Researcher: The target is a peptidylprolyl isomerase from leotiomyceta: MGVQKTTLQEGTGPIPKPGQQVTIQYTGYLKDTTKPDNKGEKFDSSVGRGPFVVQIGTGQVIKGWDEGVTTMKQGEKATLDITSGFPGHIPPNASLIFDVELQKVQ

The starting binder is a nanobody, numbered sequentially: QVQLQESGGGLVQAGGSLRLSCTTSGFDFSQYAGNWFRQAPGEEREFVGRINSVGNETRYADSVKGRFTISRDNAKNTFYLQMNSLKTEDTAVYYCAALHTILDVEYWGQGTQVTVSS

Modeller: All structures and binding effects here are computed predictions, not laboratory measurements.

Researcher: In CDR3, I102 contacts target Y26, F52, V61, W65 and F98 and forms a backbone hydrogen bond with I62, while L103 touches target F52. Would I102→T + L103→D lose grip?

Modeller: Yes, its predicted grip loosens greatly, and no reliable pose emerges. Polar side chains probably suit this hydrophobic pocket poorly, though the pair doesn't separate the two effects.

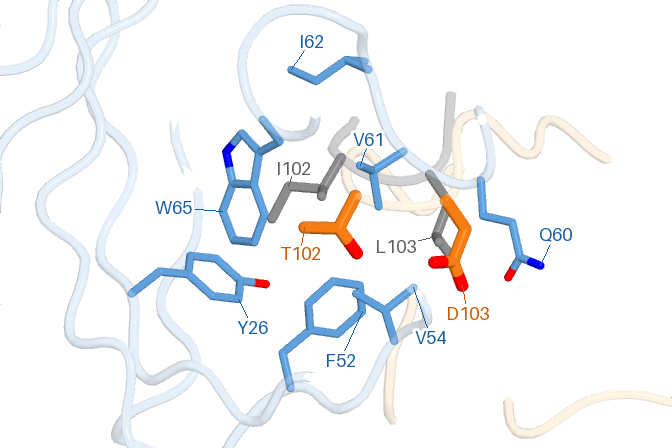
I102→T + L103→D overlaid on the earlier pose, with old side chains gray, new ones orange, and target residues including F52 and W65 blue. These views use one predicted model apiece and draw its polar contacts as dashes; the discussion ignores those that don't recur across predictions.

Researcher: Before I order I102→Q alone, does it hurt binding in that pocket?

Modeller: Yes, predicted binding suffers badly, and placement becomes uncertain. Glutamine's amide likely pays to shed water among the aromatic rings.

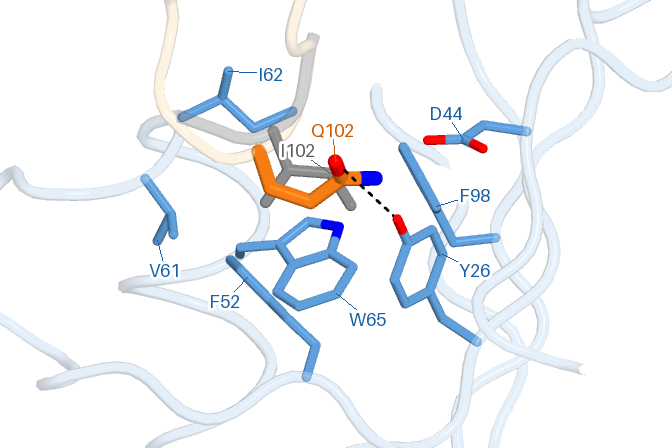
I102→Q with target Y26, F52, W65 and F98.

Researcher: E57 in CDR2 grazes target K42. Which binds more tightly, E57→K or the reference, our best design so far?

Modeller: The reference, still the starting design, by a wide predicted margin. The mutant has no dependable pose; repulsion between the lysines is a plausible cause.

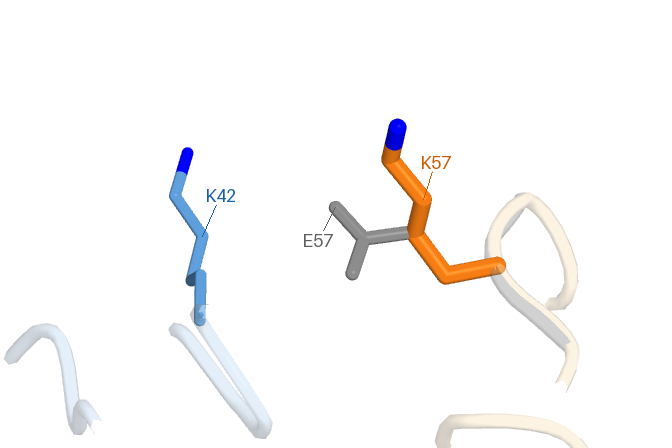
E57→K overlaid on the earlier pose beside target K42.

Researcher: D104 in CDR3 rests against target I62. After D104→I, is binding more or less avid?

Modeller: Less avid, the prediction suggests. Isoleucine touches target Q60, V61 and I62 and bonds to Q60 backbone to backbone, but binder E57 now lies near target E41. Those like charges may offset the added packing.

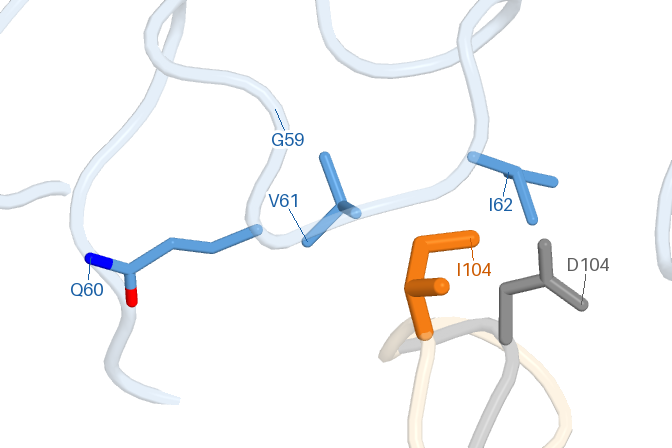
D104→I with target Q60, V61 and I62.

Researcher: Q31 in CDR1 lies against target R49. Would Q31→W lose grip?

Modeller: No, its modelled grip stays about the same, so the reference stands. Tryptophan reaches target S46 as well as R49, and binder E57 settles against target K42, without evident benefit.

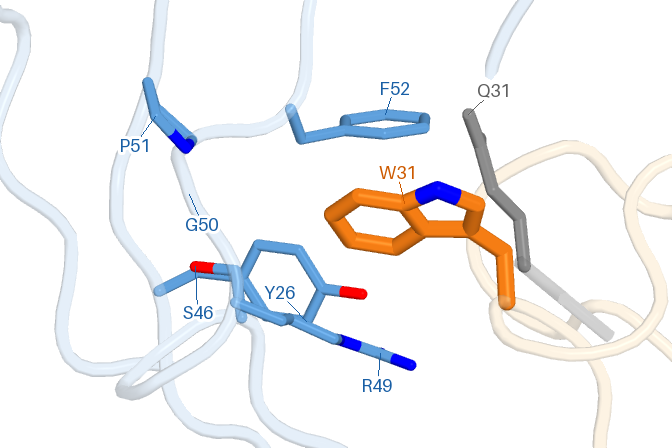
Q31→W with target S46 and R49.

Researcher: S53 in CDR2 brushes target D44 and R49. Does S53→Y hurt binding?

Modeller: Yes, predicted binding suffers, with no trustworthy pose. The ring may be too bulky beside this target strand.

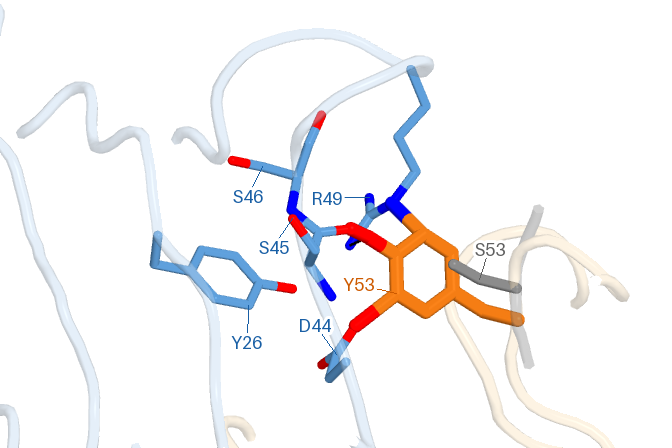
S53→Y with target D44, S45 and R49.

Researcher: I102→Y puts a ring where isoleucine fills the target's aromatic pocket. Which binds more tightly, mutant or reference?

Modeller: The reference is predicted to, by far. The mutant cannot be placed reliably, suggesting that the pocket selects for shape as well as hydrophobicity.

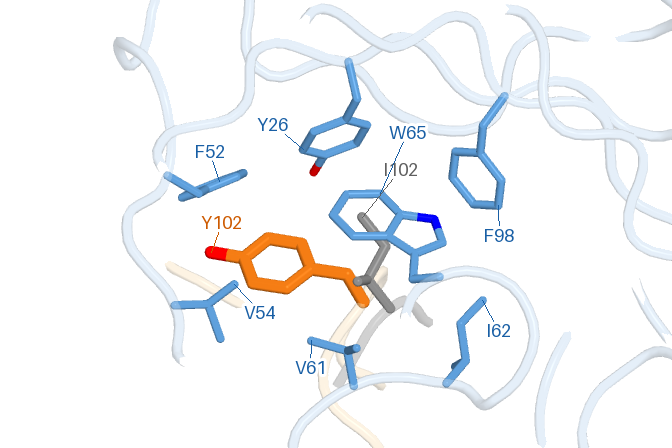
I102→Y with target Y26, F52, W65 and F98.

Researcher: S53→E replaces the serine skimming target D44 and R49. Is binding more or less avid?

Modeller: Apparently neither; computed binding looks unchanged, and serine stays. Binder E53 and V54 both contact target F43 and D44, with backbone hydrogen bonds to F43. However, E53 sits near a like charge in D44, binder R59 loses its salt bridge to target E41, and binder D104 leaves target I62. Gains and losses may cancel.

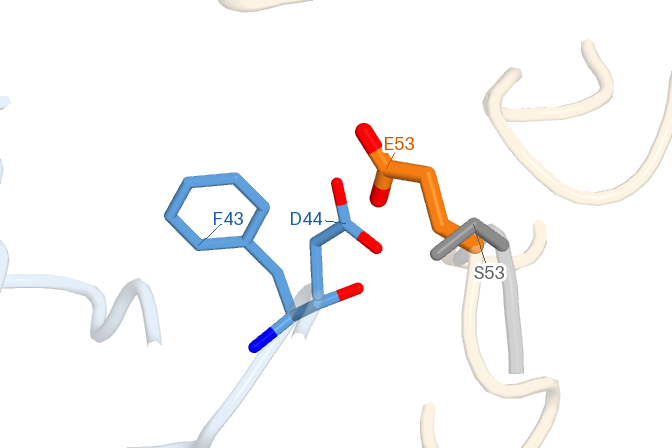
S53→E with target F43 and D44, the earlier binder overlaid on the new pose.

Researcher: The binder's V54, in CDR2, has no consistent target contact. Would V54→T lose grip?

Modeller: No, the expected grip is much the same. Threonine meets target R49, apparently adding little, and isn't kept.

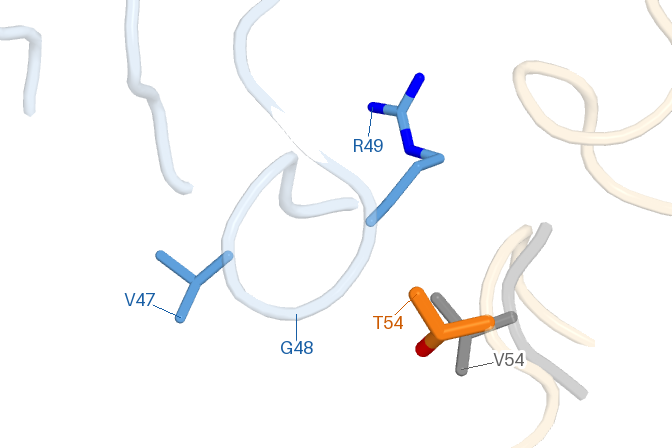
V54→T with target V47, G48 and R49.

Researcher: S30 in CDR1 just reaches target R49, while V105 in CDR3 makes no lasting contact. Before I order S30→R + V105→I, does it hurt?

Modeller: No, it helps predicted binding and becomes the reference. R30 still only grazes target R49, and I105 has no steady partner, but binder N52 and E57 gain hydrogen bonds to target K42's backbone. The effect may be indirect, and neither mutation can be credited alone.

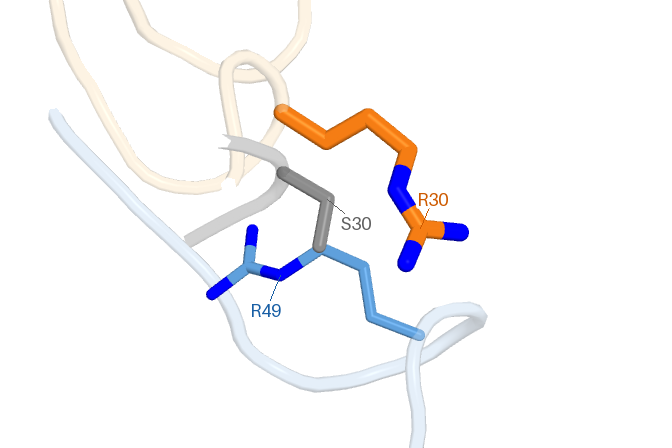
S30→R beside target R49.

Researcher: I102 still occupies the target's aromatic pocket. Which binds more tightly, I102→R or the new reference?

Modeller: The reference, by a large computed margin. No convincing pose remains, probably because burying a long, charged side chain there is costly.

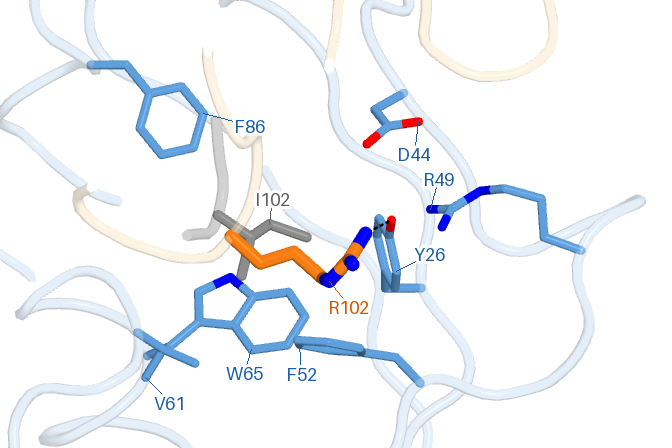
I102→R with target Y26, F52, W65 and F86.

Researcher: Binder S53 now hydrogen-bonds to target D44 and pairs backbones with target F43. After S53→N, is binding more or less avid?

Modeller: Less avid, as modelled. Asparagine bonds to target D44 and the S45 backbone, but the F43 bond disappears. Serine's smallness may let the backbones approach in this arrangement.

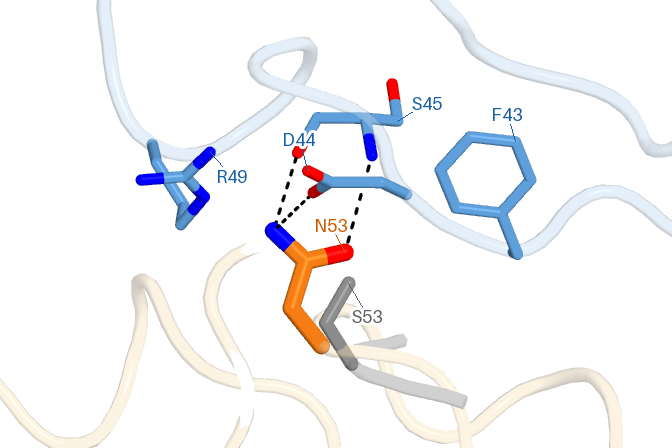
S53→N with target F43, D44 and S45.

Researcher: With serine making those bonds to target F43 and D44, would S53→Y lose grip in this reference?

Modeller: Yes, predicted grip loosens sharply. Tyrosine leans on target D44 and R49 but makes neither bond. Binder Q31 also leaves target R49, and binder E57 loses its bond to target K42, as though the ring displaces the loops.

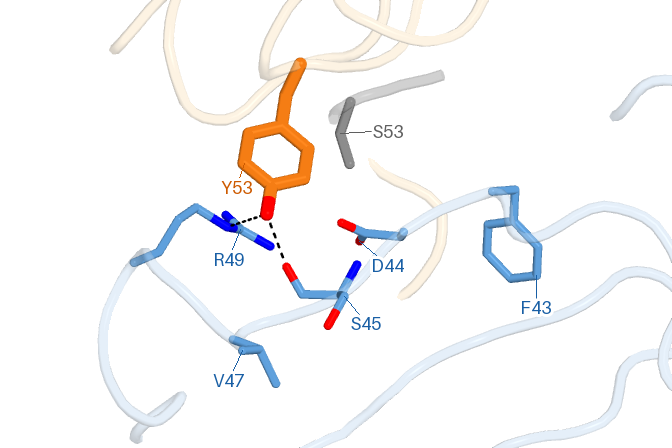
S53→Y with target F43, D44 and R49.

Researcher: T101 in CDR3 touches target F43 and F86, beside the pocket holding I102. Does T101→R + I102→R hurt binding?

Modeller: Yes, modelled binding suffers severely, and the pose is unresolved. I102→R alone already does that, so this says little about position 101.

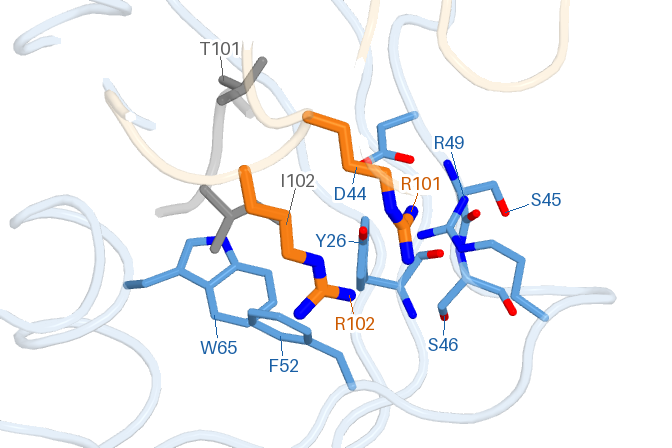
T101→R + I102→R overlaid on the earlier pose, with target Y26, F52 and W65.

Researcher: A33 in CDR1 has no stable target contact. Which binds more tightly, A33→G or the reference?

Modeller: The mutant is predicted to, and becomes the reference. Glycine makes no regular contact either, although binder V54 now meets target S45. Removing the methyl may let neighbouring loops settle, but the contacts don't establish why.

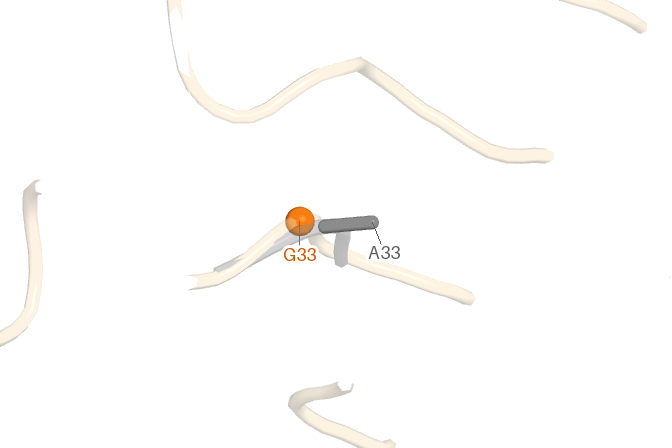
A33→G, with no target residue close enough to draw.

Researcher: Binder T101 now touches target F43, F86 and H89, hydrogen-bonding to H89. After T101→I, is binding more or less avid?

Modeller: More avid in the prediction, so it is carried forward. Isoleucine keeps F43 and F86, while both it and binder L99 lose target H89. Binder S53 trades a hydrogen bond to target R49 for packing against D44. A nonpolar side chain probably suits the phenylalanines enough to outweigh the losses.

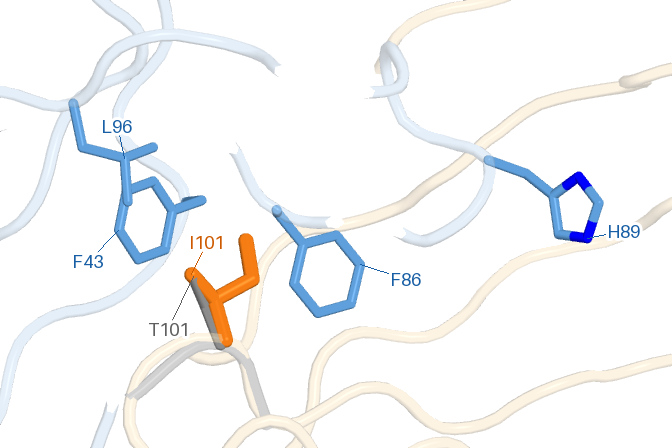
T101→I with target F43, F86 and H89.

Researcher: N56 in CDR2 lightly touches target K42. Would N56→D lose grip?

Modeller: No, its predicted grip tightens, making it the reference. Aspartate forms a salt bridge with K42, which likely outweighs binder D104 losing contact with target P87.

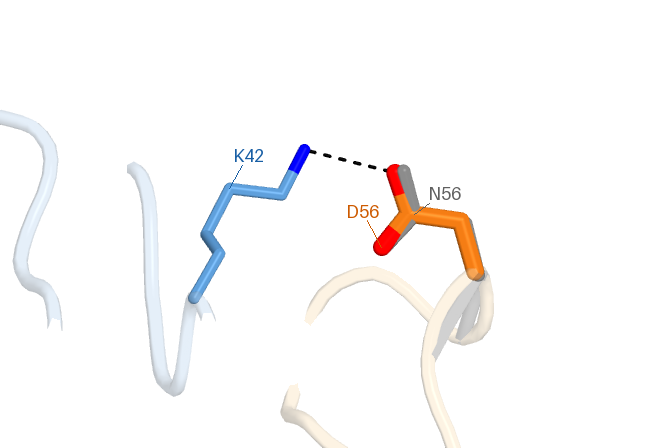
N56→D beside target K42.

Researcher: Binder I101 sits against target F43 and F86, and L103 against target F52. Before I order I101→V + L103→V, does it hurt?

Modeller: No, it's predicted to be essentially neutral, and the reference stays. V101 retains both phenylalanines, while V103 only skims target F52, Q60 and V61. Binder R50 gains a hydrogen bond to target I90's backbone, and binder W108 meets target H89, perhaps compensating.

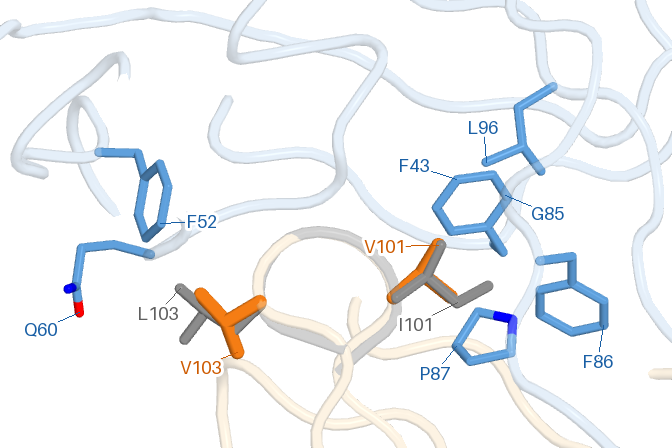
I101→V + L103→V with target F43, F52 and F86.

Researcher: Which design ranks highest overall?

Modeller: The one carrying S30→R + A33→G + N56→D + T101→I + V105→I, predicted to bind far better than the start, with a confidently modelled interface: QVQLQESGGGLVQAGGSLRLSCTTSGFDFRQYGGNWFRQAPGEEREFVGRINSVGDETRYADSVKGRFTISRDNAKNTFYLQMNSLKTEDTAVYYCAALHIILDIEYWGQGTQVTVSS

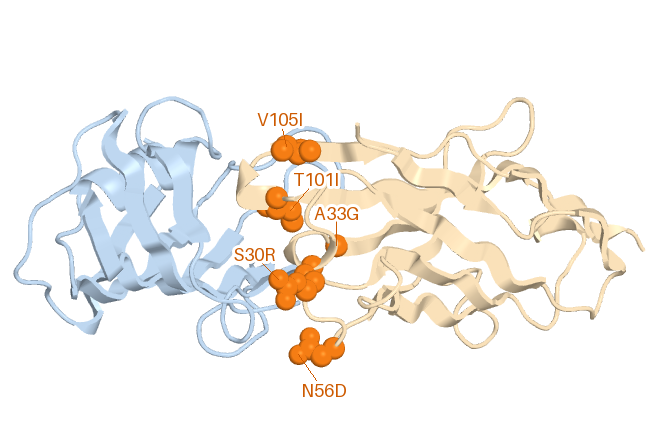
The whole final complex, target pale blue and binder pale orange, with side chains that differ from the start as orange spheres.

Researcher: What does this target want from a binder?

Modeller: The predictions favor a hydrophobic CDR3 centred on I102, seated among target Y26, F52, V61, W65 and F98. Beside it, they favor a branched nonpolar residue at 101 against target F43 and F86, with H100 and L103 covering target F52.

In CDR2, they favor a small serine at 53 bonding to target F43 and D44, and acidic residues at 56 and 57 beside target K42. Binder R50 and R59 complement target E41 with salt bridges. Glycine at 33 and the R30 and I105 pair seem to help, possibly indirectly.

They argue against polar, charged or aromatic replacements at 102, tyrosine or asparagine at 53, lysine at 57 and isoleucine at 104. Extra contact alone, as with binder W31 or T54, brings no predicted gain.